Mutating a minibinder against a Caldanaerobius EAL domain

The target was an EAL domain-containing protein from Caldanaerobius.

Target sequence: MLNTLFVNILPSTLLNKNFIRWWDNHIDLPVPIVLELSEIEPIANWSALKYIVSELHHRGVKIAIDDMGTGYSSLRHWCDLNPDFVKLDGYYINDLTKDSRKQRVIKSLLNLFENNADLIAEKIETQDELHVIKDLGVKYAQGYILGRPAPLKCIIKNLKGDCLDKQAQIL

Starting binder sequence: MREYRVITIRELKELLRRSIEGDILILSANLRFEPKDDDGDVVILDVKIVYPDGEEYYVRVVIYINSDQ

All the structures and binding outcomes that follow were predicted by computation, and none was measured.

1. The first mutant changed I to L at position 20, in the binder's helix, where isoleucine lay against target N3 and V31. It ranked level with the incumbent, the best design so far, and was not kept. The pose shifted, but leucine reached the same partners, as might be expected of an equally large hydrophobic residue.

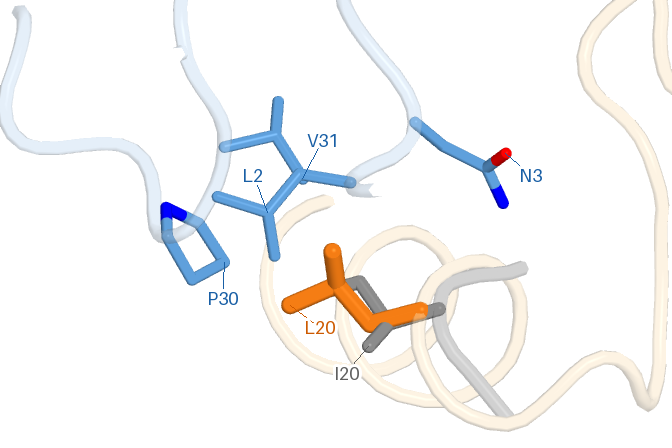
I to L at position 20 near target N3 and V31, with the old side chain gray, the new one orange and target residues blue. The close-ups each come from a single predicted structure, whose polar contacts are dashed; the text goes by what most predictions agree on, which may be fewer bonds.

2. Three mutations came together: R to M at position 17, F to Q at position 33 and Q to E at position 69. Binder R17 had rested on target P30, F33 on target T13, N16, F19 and W22, and Q69 had grazed target R21. Predicted binding was weaker. In a shifted pose, M17 kept its partner, Q33 met only target N16, with a hydrogen bond, and E69 made no lasting contact. Losing the broad aromatic surface was a plausible cause, though not an isolated one.

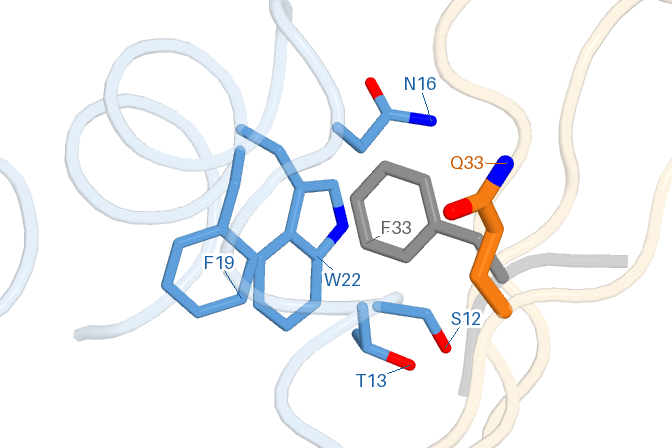
F to Q at position 33, with target T13, N16, F19 and W22.

3. Next came E to D at position 21, a binder helix residue with no lasting hold on the target. The ranking was essentially unchanged, and the incumbent stayed. The pose moved, but aspartate also made no steady contact, so the length of this acid probably mattered little.

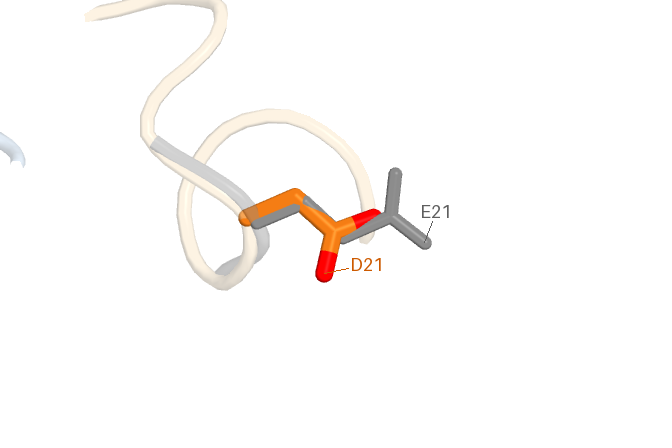
E to D at position 21, with no target residue near enough to draw.

4. In a binder loop, P to A at position 52 replaced another residue without a steady partner. Predicted binding stayed about the same, and the mutation was dropped. In the altered pose, alanine brushed target A150, P151 and L152, apparently too lightly to help.

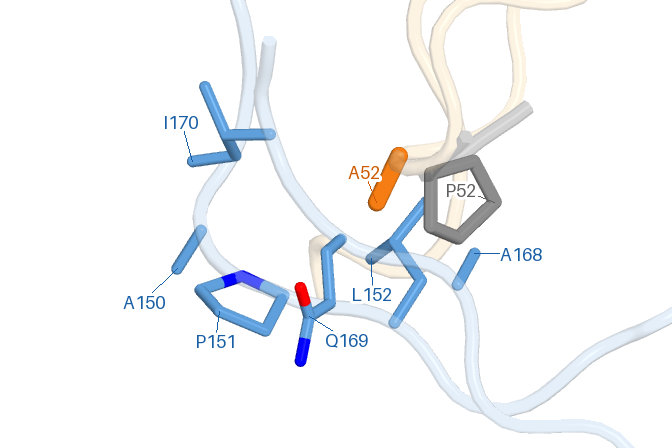
P to A at position 52 near target A150, P151 and L152, with the old binder laid onto the new pose.

5. This mutant carried L to V at position 31, in the binder's second strand. Leucine had lain against target I9 and W22 while its backbone hydrogen-bonded to that of target N8. The mutation was predicted to destabilize the complex. No reliable pose emerged, but the shorter valine may have failed to reach across that hydrophobic patch.

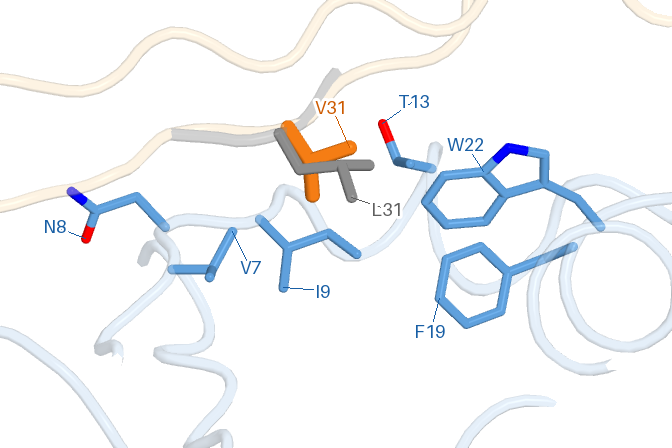
L to V at position 31, with target N8, I9 and W22.

6. In the binder's third strand, D to S at position 41 removed an acid that just skimmed target N16. The mutant ranked alongside the incumbent and did not replace it. Serine had no steady partner, suggesting that the original touch had contributed little.

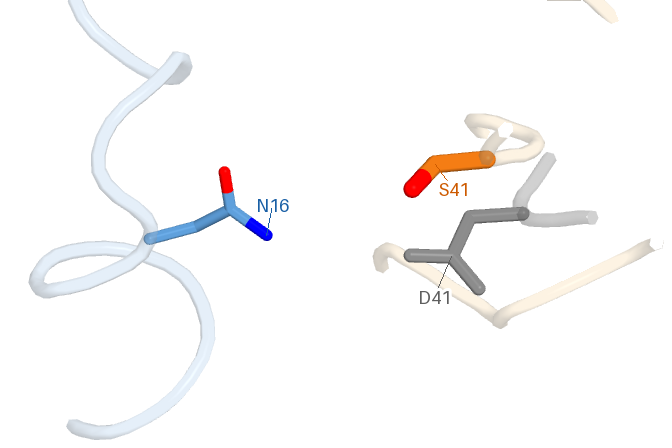
D to S at position 41, beside target N16.

7. Further along that strand, L to D at position 45 altered a residue in only faint contact with target V7. Predicted binding weakened, and the binder could not be placed with confidence. So slight a contact hardly explained this; perhaps leucine supported the binder's own core, where a charge would be costly.

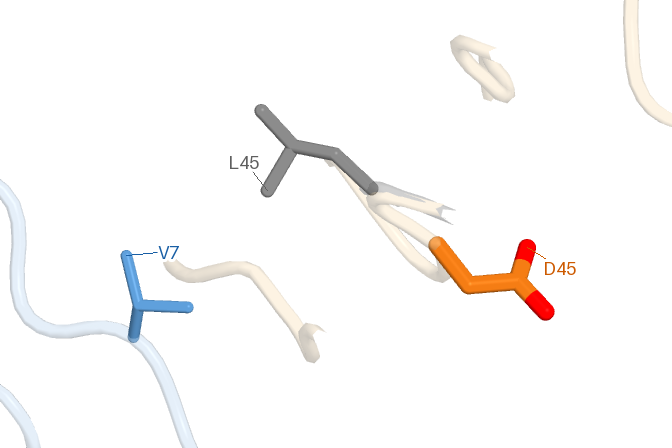
L to D at position 45, beside target V7.

8. The binder's second strand took I to R at position 26, L to V at position 27 and L to F at position 31. These residues had respectively leaned on target L5, grazed target G147, and met target N8, I9 and W22. The mutant ranked far lower and had no trustworthy pose. A charge beside target L5 or a bulky ring beside target W22 could have disrupted the packing, but the effects could not be separated.

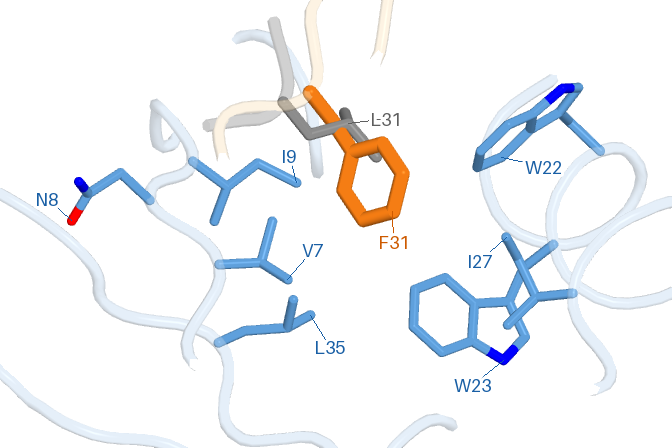
L to F at position 31, with target N8, I9, W22 and W23.

9. This mutant combined K to I at position 13, F to S at position 33 and P to I at position 52. Binder K13 had lain along target D28, L29 and P30, forming a salt bridge and a hydrogen bond with that aspartate. Binder F33 had covered target T13, N16, F19 and W22, while P52 had no regular partner. Predicted binding was weaker, and the pose was uncertain. Removing the charge, the ring or both might have been responsible.

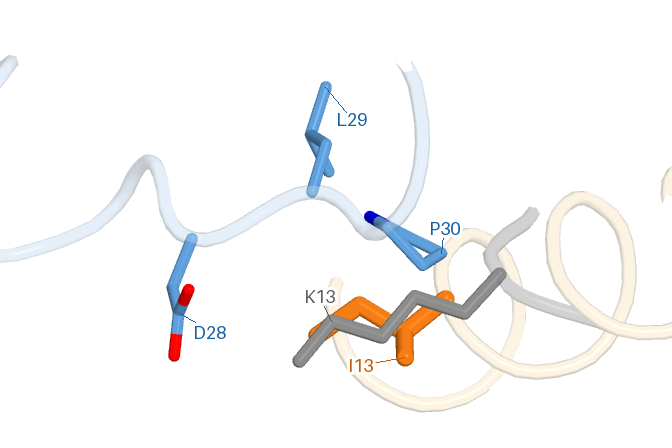
K to I at position 13, with target D28, L29 and P30.

10. With N to F at position 30, a ring replaced a binder strand residue that lightly touched target V7 and N8. The ranking hardly moved, so the incumbent remained. Phenylalanine settled against target N8 in a shifted pose, but that polar neighbor presumably offered it little hydrophobic surface.

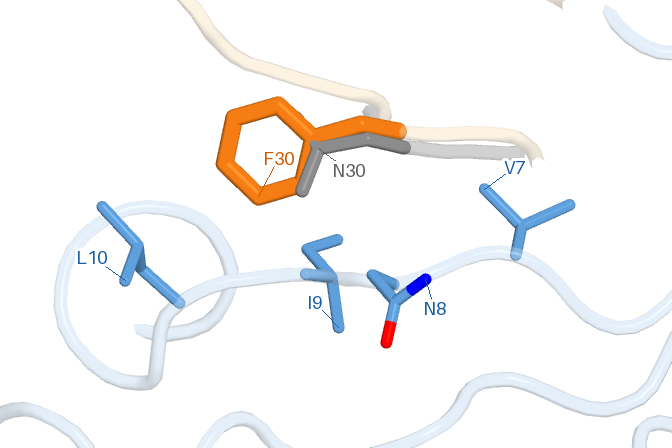
N to F at position 30, near target V7 and N8.

11. Back in the binder's helix, L to Y at position 16 changed a residue nestled against target L29, P30 and V31. Predicted binding was much weaker. There was no dependable pose to inspect, but tyrosine was probably too large, and perhaps too polar, for this hydrophobic site.

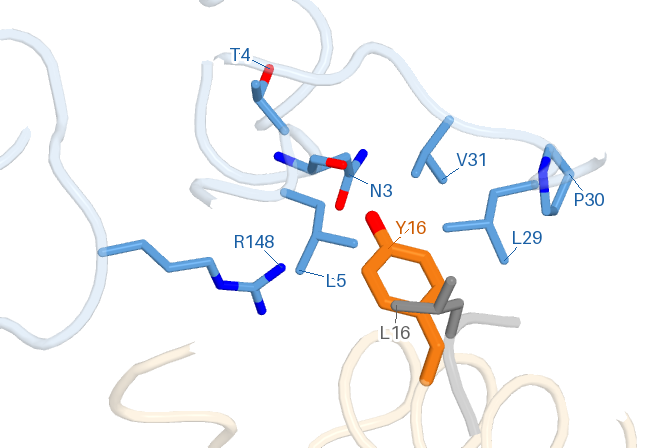
L to Y at position 16, with target L29, P30 and V31.

12. Then came Y in place of proline, P to Y at position 35, a site in the binder's second strand with no steady target contact. The mutant ranked higher and became the incumbent. Tyrosine made no steady contact either, leaving the gain unexplained by the interface. Proline often suits strands poorly, so its removal may have helped the binder's fold.

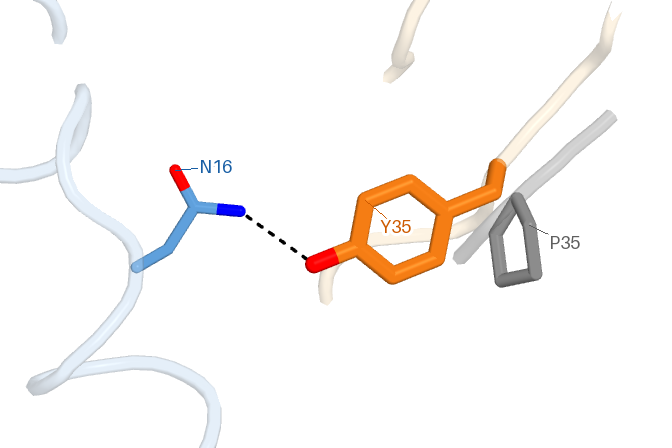
P to Y at position 35, near target N16.

13. In the binder's fourth strand, I to T at position 63 replaced a side chain resting on target W22 and H26. This was predicted to stabilize the complex and was carried forward. Threonine kept the contact with target H26 and hydrogen-bonded to target W22. Binder I65 gained target N18, while binder K13 and N30 stopped packing against target L29 and N8, respectively. A small polar residue plausibly suited these rings, both of which carry nitrogen.

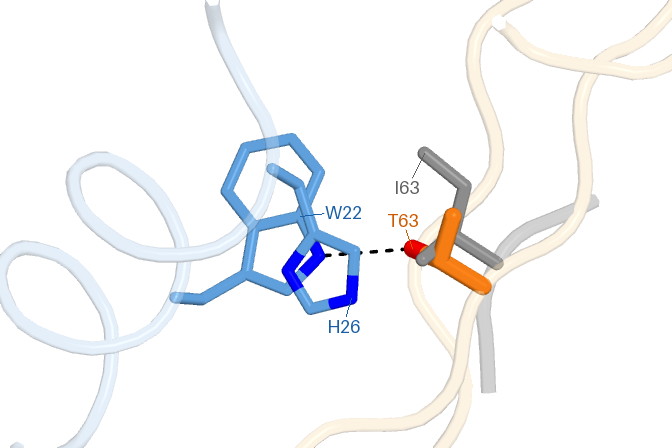
I to T at position 63, with target W22 and H26.

14. The binder's helix received I to M at position 9, L to V at position 16 and S to A at position 19. In the incumbent, I9 grazed target H26, L16 sat against target L29, P30 and V31, and S19 brushed target N3. Predicted binding was stronger, and all three were kept. As the pose shifted, M9 packed against target H26, V16 retained target P30 and V31, and A19 met target L2, adding a hydrogen bond between backbones. Binder K13 lost its hydrogen bond to the backbone of target D28, and binder I20 left target N3. The helix may have seated better, though no single mutation could be credited.

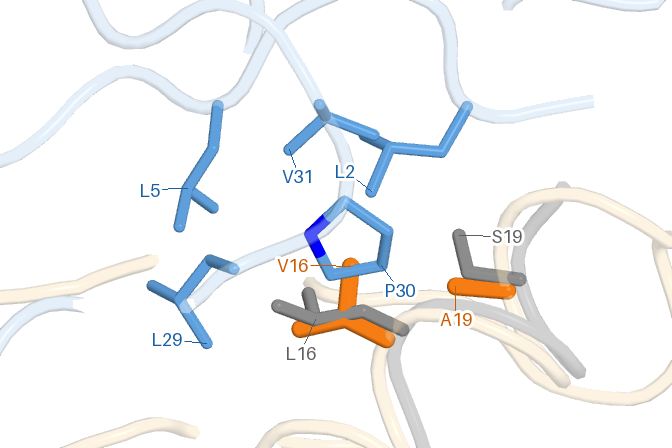
L to V at position 16 and S to A at position 19, with target L2, P30 and V31.

15. The next mutation, L to P at position 25, fell in the binder's second strand, where leucine contacted target L152. The mutant ranked far below the incumbent. The pose changed and proline met target P151 instead; binder A19 lost both its interactions with target L2, while binder I20 regained target N3. Proline, rigid and lacking a backbone NH, probably distorted the strand.

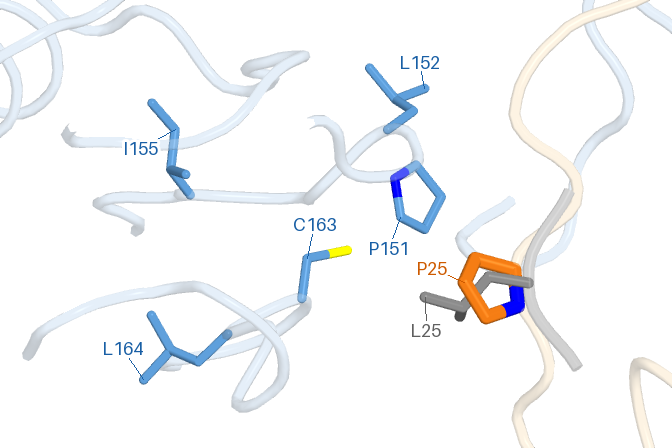
L to P at position 25, with target P151 and L152.

16. In the same strand came A to I at position 29. Alanine had touched target V7 and hydrogen-bonded through its backbone to target N8. Predicted binding was little changed, and the incumbent stood. Isoleucine preserved those interactions and reached target L5, while binder N30 gained a hydrogen bond to target N8. The backbone pairing perhaps mattered more here than side-chain size.

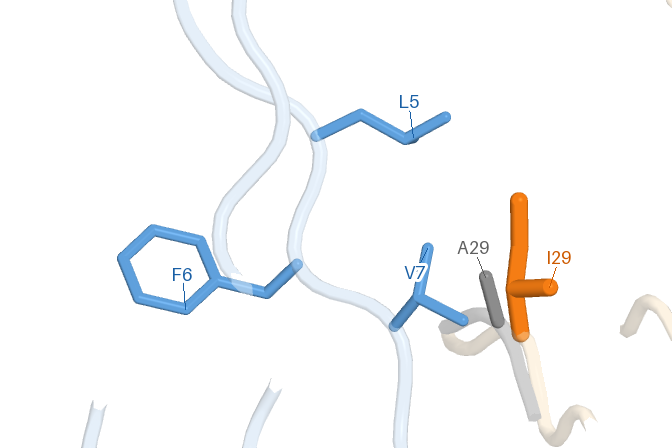
A to I at position 29, with target L5 and V7.

17. With A to K at position 19, the mutant replaced the binder alanine that packed against target L2 and bonded to its backbone. Predicted binding fell. Lysine only skimmed target L2, N3 and T4 in a shifted pose, although binder I20 picked up target N3, and binder L25 and V50 reached target P149. The long, charged side chain likely hindered the close approach to target L2.

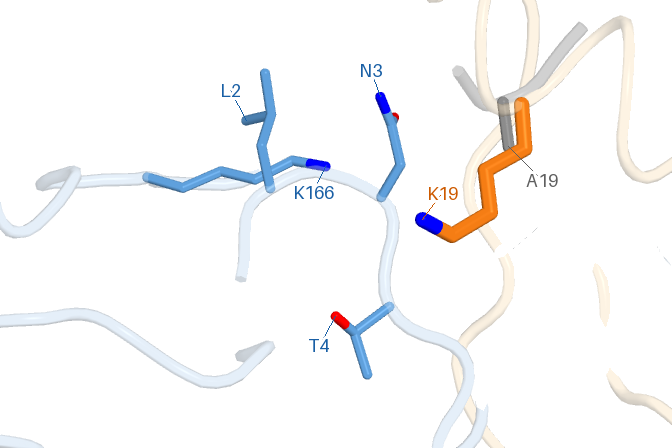
A to K at position 19, with target L2, N3 and T4.

18. This mutant had N to K at position 30, where the binder's asparagine grazed target V7 and N8. It ranked about even with the incumbent and was set aside. Lysine lay against target N8, while binder A29 lost one hydrogen bond to that residue. Since phenylalanine had also made little difference, the position seemed tolerant.

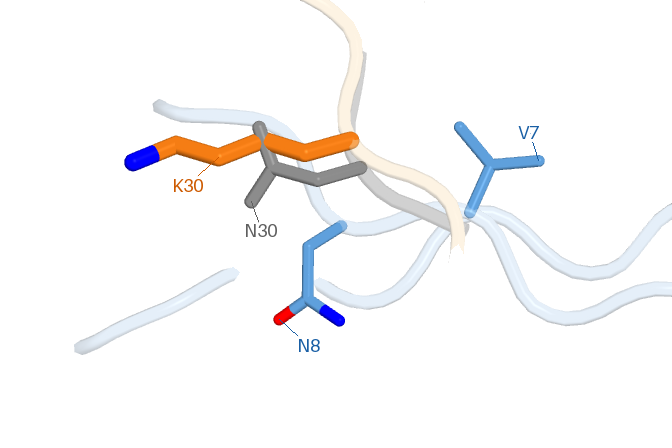
N to K at position 30, beside target V7 and N8.

The best design was mutant 14, which ranked far higher than the start and had a confidently predicted interface. It carried five mutations: M9, V16, A19, Y35 and T63.

Final binder sequence: MREYRVITMRELKELVRRAIEGDILILSANLRFEYKDDDGDVVILDVKIVYPDGEEYYVRVVTYINSDQ

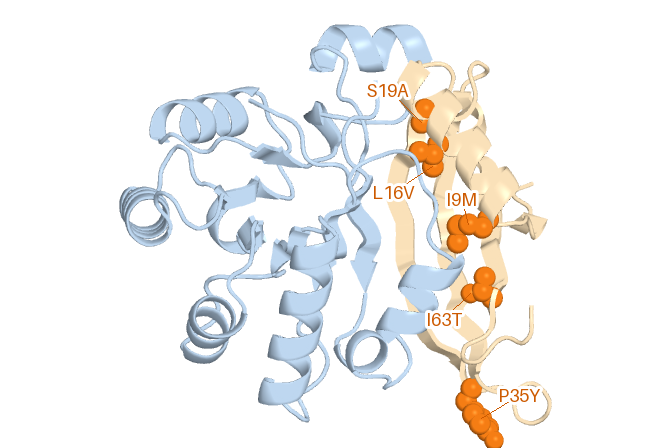
The final complex, with the target pale blue, the binder pale orange and the side chains that differ from the start as orange spheres.

The predictions favored a binder strand that paired with the backbone of target N8 through positions 29 and 31. Along it, they favored hydrophobic residues: L25 against target L152, I26 against target L5, L31 against target I9 and W22, and F33 against target T13 and N16, though positions 26 and 33 were only changed in combination. Near target W22 and H26, the small polar T63 was preferred to isoleucine.

On the binder's helix, the favored arrangement put M9 against target H26, a positive K13 beside target D28, a modest aliphatic residue at position 16 against target P30 and V31, and a small A19 against target L2. The predictions argued against tyrosine at binder position 16, lysine at 19, proline at 25 or 35, valine at 31 and aspartate at 45. Extra contacts at positions 29 and 30 brought no clear predicted gain.